Biochemist: The target is a YunG family protein from Bacillales: MNNINHEKILKALFEAWSIESSSKWTVSNPASGQCGVTAIVIQEIFGGEIVRTKISDGAWHYYNEIHHRRYDFTESQFDVAPQYEDIRSTREEAFSDTNLDQYTYLIKSFKNALGMV

The starting nanobody, numbered sequentially along its chain, is: QVQLVESGGALVQPGGSLRLSCAASGFTSSLALARWYRQAPGKEREWVAGMVLSISRASYEDSVKGRFTISRDDARNTVYLQMNSLKPEDTAVYYCNVYAVEPYWGQGTQVTVSS

The predicted pose of the binder on its target:
Amino acid sequence: MNNINHEKILKALFEAWSIESSSKWTVSNPASGQCGVTAIVIQEIFGGEIVRTKISDGAWHYYNEIHHRRYDFTESQFDVAPQYEDIRSTREEAFSDTNLDQYTYLIKSFKNALGMV
Amino acid sequence: QVQLVESGGALVQPGGSLRLSCAASGFTSSLALARWYRQAPGKEREWVAGMVLSISRASYEDSVKGRFTISRDDARNTVYLQMNSLKPEDTAVYYCNVYAVEPYWGQGTQVTVSS
């Protein structure tokens, strides 16, 4: 079973995330508000499924399942990790959490941080 | 196996300086994010400074800007917090936090600013 390079992906995401990929971005919490747009970009590049779980305020939290493994690349935004239910979701559902400008920014900046041309 | 060890906490007079260290060991890979937090007695833990390590982007909480500097030494896998112009309100236990694929915390080091 092929594994993605979780650490390399996280390093690239921390470099790429900004106020342009989420209005909730802060220097102390760069992953804040990034879950939908990040799940979409990760699926676009690495494949797999988008999955979701409800968090304590009733909102949906989006993340990835790749080769039957859970990856929550935006887990660092939470003080306490969510209870992961891994509910099947879609690109369309995750996109309700973002917009075209944020997506366009993140996919470009993340590819650049990974060294993809 | 992964360990973070903070050091450098001490008792110091107002206006003094301290340098905190956070030595990381047991990591087989690069760290992505390093942060310093502090917790005063009876208070919630608060963020103080952070660095996105791949690009050395430093950031600071407003009350420490200009007085504190976060830095790193990749050869020693160590992150530092230089604290200048210390005030009594800086008295706290200071914690190092790093992120690789999951968060890791140090045990904390006590800084006391008192005459």

All structures and binding changes here come from computational prediction, with nothing measured in the lab.

What does I55T/Y99I/A100G do?

Structural biologist: It ranks worse than the starting design. In the starting binder, CDR2's Ile55 touches target Glu15, while in CDR3, Tyr99 rests on target Leu10, Phe14 and Ser76, and Ala100 grazes Leu10. The candidate has no reliable docking position, and the mutations' effects cannot be separated.

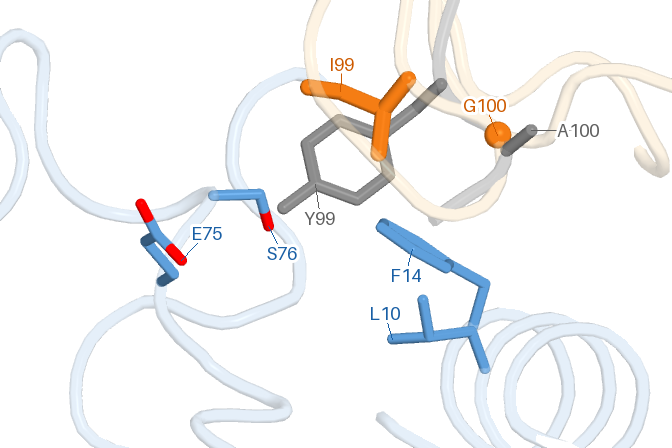
Y99I/A100G near target Leu10, Phe14, Glu75 and Ser76, with old side chains gray, new ones orange and target residues blue. These views use one predicted model apiece and draw its polar contacts as dashes; the text goes by what most predictions agree on, which may be fewer bonds.

Biochemist: What about L33P, in CDR1?

Structural biologist: That is predicted to impair binding. Leu33 lies against target Phe14, whereas the proline version finds no convincing fit. Proline's shorter reach and constrained backbone may both contribute, so we keep the starting design.

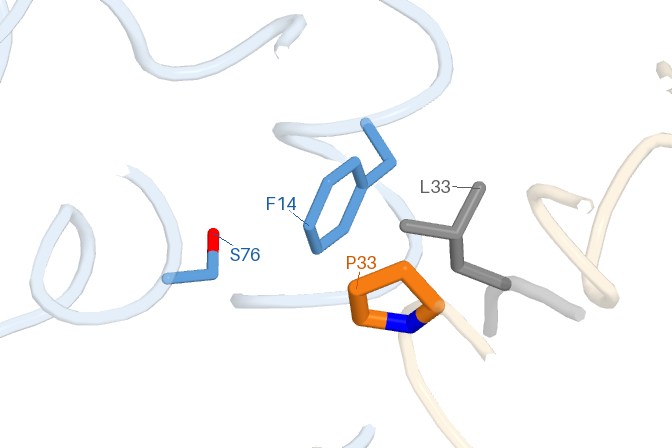
L33P beside target Phe14 and Ser76.

Biochemist: And S54P/I55T, in CDR2?

Structural biologist: The modelled interaction gets much stronger, making this the running best. Ser54 hydrogen-bonds to target Glu15; Pro54 instead nestles against Lys11 and Glu15, and Thr55 keeps the Glu15 contact. Binder Leu33, Arg35 and Val52 gain packing against the target's Val27–Pro30 loop, though framework Trp47 leaves Val27. Proline may stiffen CDR2 in a useful shape, but neither mutation is isolated.

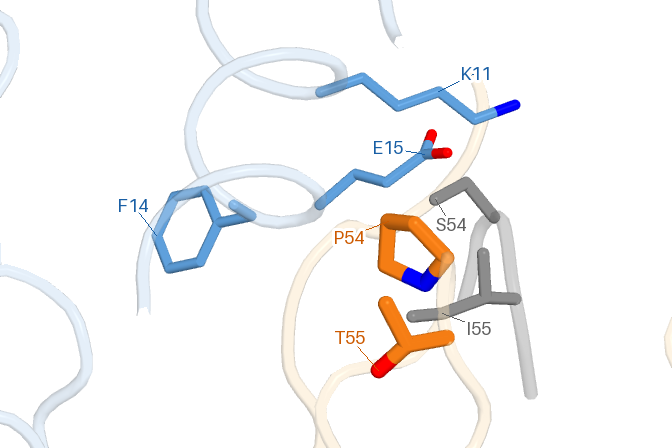
S54P/I55T with target Lys11, Phe14 and Glu15.

Biochemist: How does R35H/V52L compare?

Structural biologist: It is far inferior by the score. In CDR1, His35 preserves the arginine's hydrogen bond to the target's Ser28 backbone but loses its packing there. In CDR2, Leu52 keeps target Phe14 and exchanges Val27 for Pro30. The fit against that loop may suffer, though these modest shifts hardly explain so large a drop.

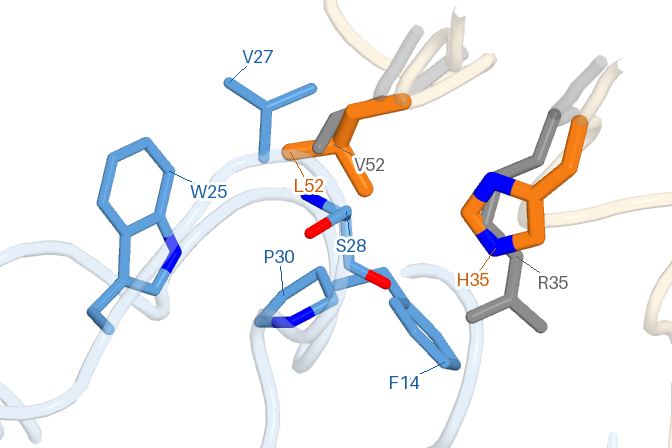
R35H/V52L among target Phe14, Trp25, Val27, Ser28 and Pro30.

Biochemist: What happens with L33W?

Structural biologist: It ranks better and is carried forward. Leu33 reaches target Phe14 and Pro30; Trp33 adds Ser28, Asn29 and Ser76, plus a hydrogen bond to the Val27 backbone. Its broad ring and NH donor seem to suit this spot between helix and loop, even though binder Arg35 loses its bond and packing with Ser28.

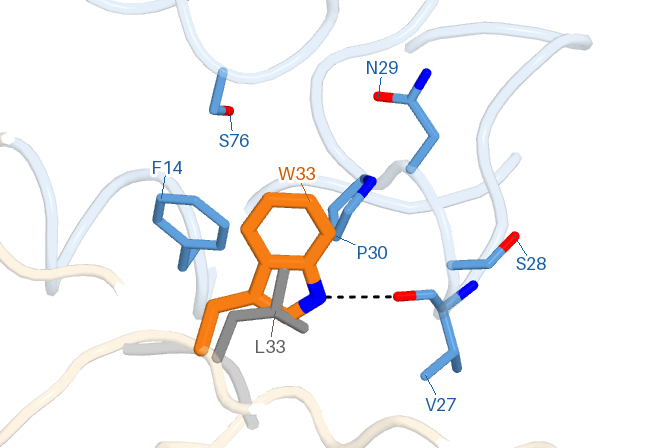
L33W with target Phe14, Val27, Ser28, Asn29, Pro30 and Ser76.

Biochemist: And T55A/Y99R?

Structural biologist: This ranks far below the running best. Thr55 touches target Glu15 and Tyr99 meets Phe14 and Ser76, but the candidate cannot be placed with confidence. A charged arginine beside Phe14 could be costly, as could trimming residue 55.

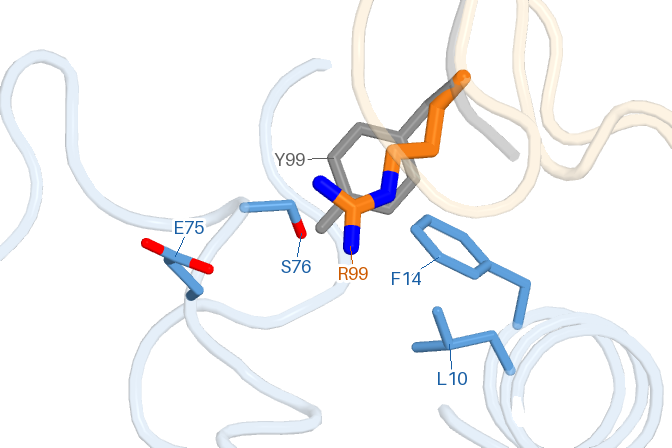
Y99R, overlaid on the earlier design's pose, near target Leu10, Phe14, Glu75 and Ser76.

Biochemist: What does S29H/A32L do in CDR1?

Structural biologist: It is predicted to improve binding and becomes the running best. His29 retains the serine's hydrogen bond and packing with target Glu7. Ala32 touches only Phe14, whereas Leu32 spans Leu10, Lys11 and Phe14, plausibly covering more of the helix's nonpolar surface. Binder Ser30 shifts its hydrogen bonding from Lys11 to Glu7, while Pro54 loses Lys11 and Val101 loses His6. The credit belongs to the pair.

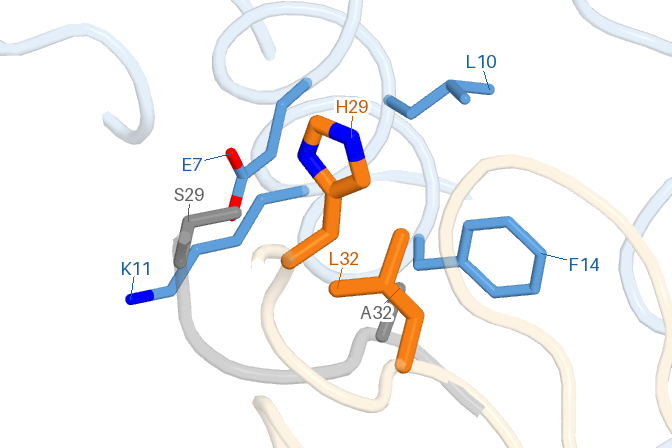
S29H/A32L along target Glu7, Leu10, Lys11 and Phe14.

Biochemist: How about T28N/S30T, in the same loop?

Structural biologist: The ranking is essentially unchanged, so neither is kept. Binder residue 28 only brushes target Glu7 either way. Thr30 keeps the backbone hydrogen bond to Glu7 and trades the side-chain one for contact with Lys11, perhaps an even exchange.

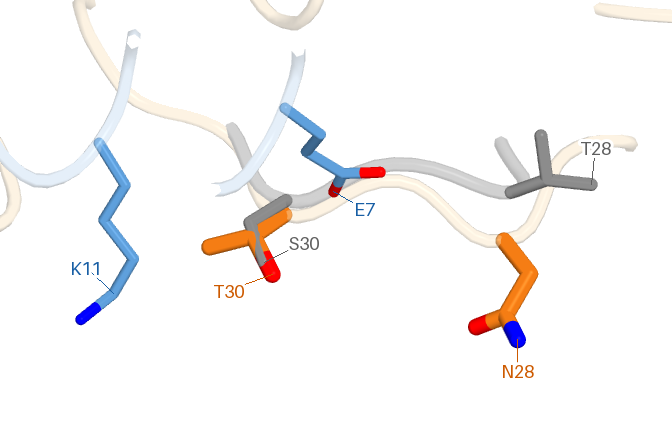
T28N/S30T near target Glu7 and Lys11.

Biochemist: And L32I/S59D/Y99S?

Structural biologist: It is about level by the score, and the running best stands. Ile32 covers the same target residues as leucine, and CDR2's Asp59 touches Val27 as serine does. Ser99 gives up the tyrosine's contacts with Phe14 and Ser76. Binder Ser30 also loses its Glu7 bonds and Trp33 loses Ser28, while Val101 regains His6. Tyr99 thus appears dispensable, at least in this combination.

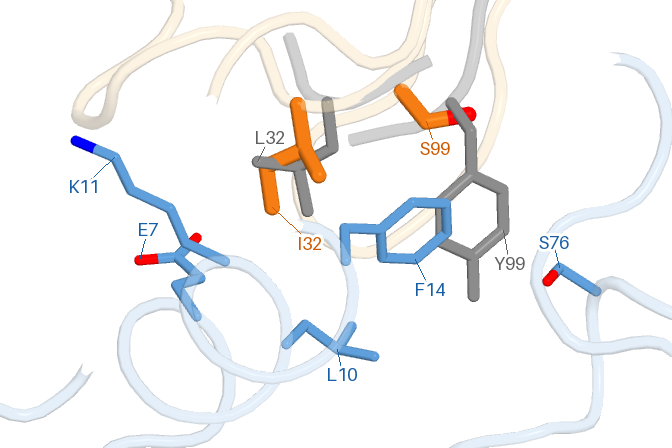
L32I/Y99S with target Glu7, Leu10, Lys11, Phe14 and Ser76.

Biochemist: What comes of W33I/S59L?

Structural biologist: The modelled interaction gets much weaker, with no dependable binding pose. Isoleucine can neither match the tryptophan's spread from target Phe14 to the loop nor donate its hydrogen bond to Val27. That is a likely cause, though replacing Ser59, which also touches Val27, may contribute.

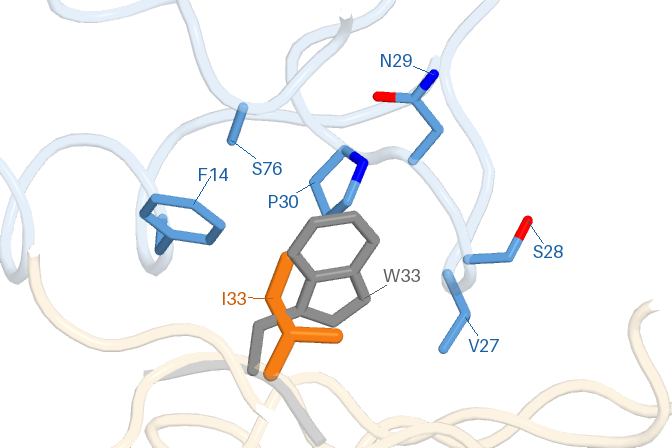
W33I amid target Phe14, Val27, Ser28, Asn29, Pro30 and Ser76.

Biochemist: What about G50E, in CDR2?

Structural biologist: It is predicted to impair binding severely. Gly50 just skims target Val27, and with glutamate the complex becomes uncertain. There is probably too little room for a long, charged side chain beside that valine.

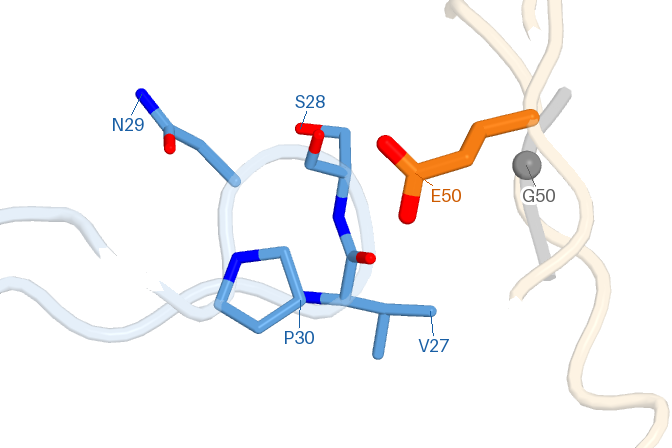
G50E next to target Val27, Ser28, Asn29 and Pro30.

Biochemist: How does L32Y/Y99F/A100V fare?

Structural biologist: It ranks much worse. Tyr32 keeps the leucine's contacts and adds a hydrogen bond to the target's Glu7 backbone, but binder Ser30 loses its bonds to Glu7. Phe99 still meets Phe14 and Ser76, and Val100 grazes Glu7 instead of Leu10. The bulky tyrosine may displace CDR1, but the contacts leave the size of the loss unexplained.

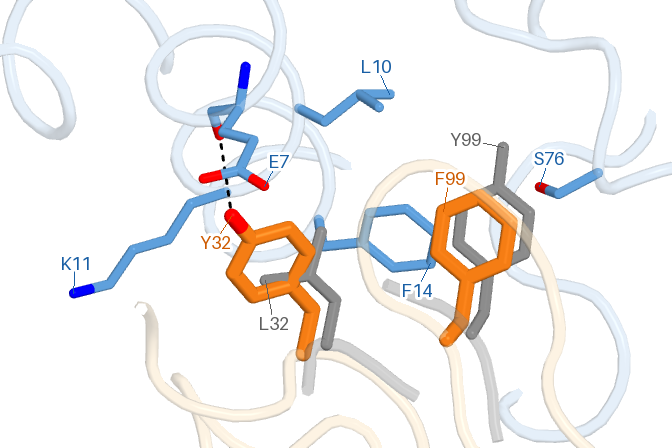
L32Y/Y99F with target Glu7, Leu10, Lys11, Phe14 and Ser76.

Biochemist: And R35D/Y99F?

Structural biologist: This is far inferior by the score and yields no trustworthy arrangement. Arg35 now has only a glancing contact with target Ser28, but aspartate reverses its charge near the loop. Phe99 removes the hydroxyl from the ring that meets Phe14 and Ser76. Both candidates with Phe99 do badly, as do both replacing Arg35, so either could be responsible.

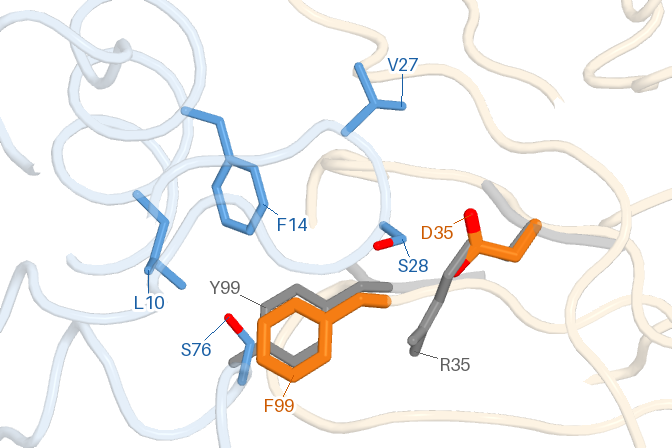
R35D/Y99F, overlaid on the earlier design's pose, near target Leu10, Phe14, Val27, Ser28 and Ser76.

Biochemist: What does V101M do in CDR3?

Structural biologist: The modelled interaction weakens. Met101 adds target His6 to the valine's Glu7 and Leu10 contacts, and binder Arg35 regains its Ser28 hydrogen bond. However, Trp33 loses its Val27 bond and its contacts with Ser28 and Asn29, which may outweigh those gains.

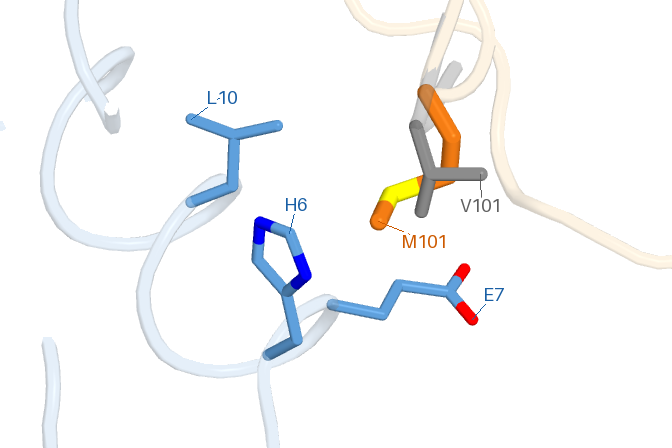
V101M beside target His6, Glu7 and Leu10.

Biochemist: And S30E/V52I/V101M?

Structural biologist: That is superior by the score and becomes the running best. Glu30 keeps the backbone hydrogen bond to target Glu7 and forms a salt bridge with Lys11, although it brings a like charge close to Glu7. Ile52 adds Trp25 to the valine's Phe14, Val27 and Pro30 contacts. Met101 trades Leu10 for His6, and binder Trp33 stays seated. Since methionine alone ranks worse, the gain probably involves the salt bridge, the fuller packing at 52, or both.

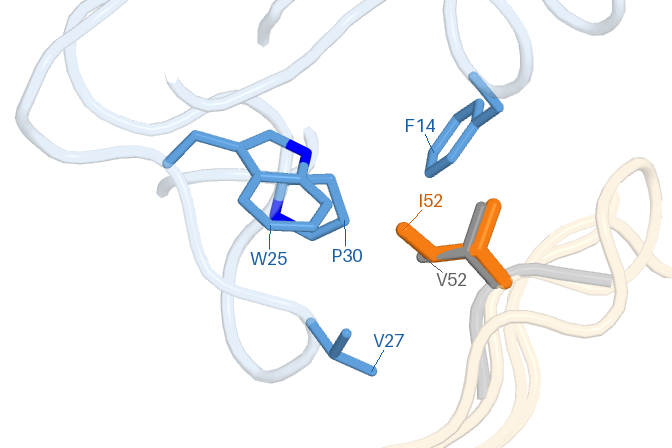
V52I among target Phe14, Trp25, Val27 and Pro30.

Biochemist: What about P103H, in CDR3?

Structural biologist: Predicted binding hardly changes, so proline stays. Pro103 makes no consistent target contact, whereas His103 touches Ser76 and hydrogen-bonds to its backbone. That bond may merely replace one with water.

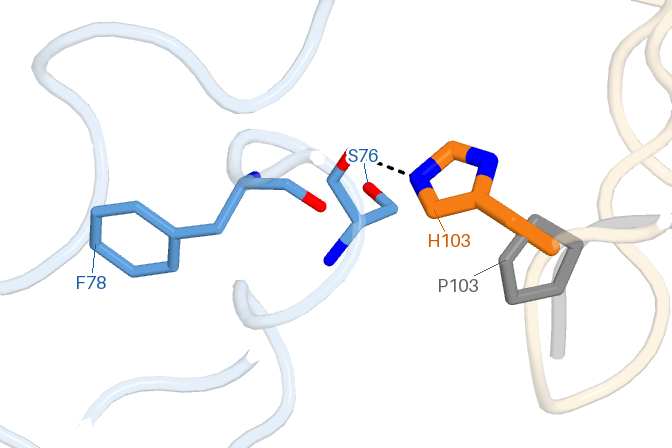
P103H near target Ser76 and Phe78.

Biochemist: Which design is best overall?

Structural biologist: The one carrying S29H/S30E/A32L/L33W/V52I/S54P/I55T/V101M, which ranks far better than the start and has a confidently predicted interface. Its sequence is: QVQLVESGGALVQPGGSLRLSCAASGFTHELLWARWYRQAPGKEREWVAGMILPTSRASYEDSVKGRFTISRDDARNTVYLQMNSLKPEDTAVYYCNVYAMEPYWGQGTQVTVSS

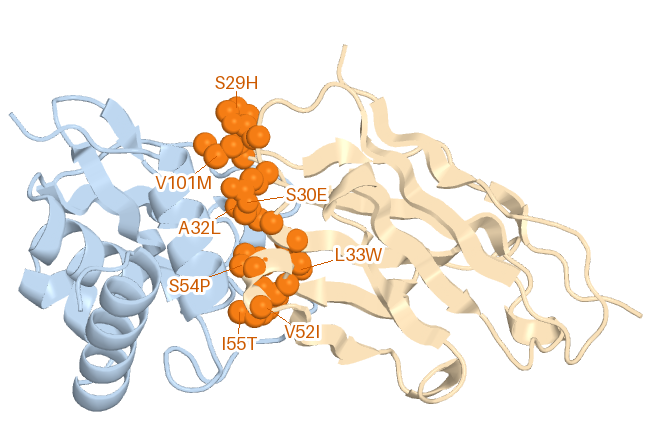
The final complex, with the target pale blue, the binder pale orange and side chains that differ from the start as orange spheres.

Biochemist: So what does this target want from a binder?

Structural biologist: The predictions favor close packing around target Phe14 and the Trp25–Pro30 loop. The clearest evidence is for tryptophan at binder position 33, which bridges them and hydrogen-bonds to the Val27 backbone. Branched aliphatic side chains flank it, with leucine or possibly isoleucine at 32 and isoleucine at 52.

Around that core, they favor His29 bonding to target Glu7, Glu30 pairing with Lys11, and Pro54 and Thr55 against Glu15, though all arrive in combinations. Arg35 and Tyr99 are reasonable to retain, and Met101 is supported only alongside other mutations.

They disfavor proline at binder position 33 and glutamate in place of Gly50. Less certainly, they argue against isoleucine at 33, tyrosine at 32 and replacing Arg35. Added contacts at the rim are no guarantee of better predicted binding, especially if Trp33 loses its hold on the target loop.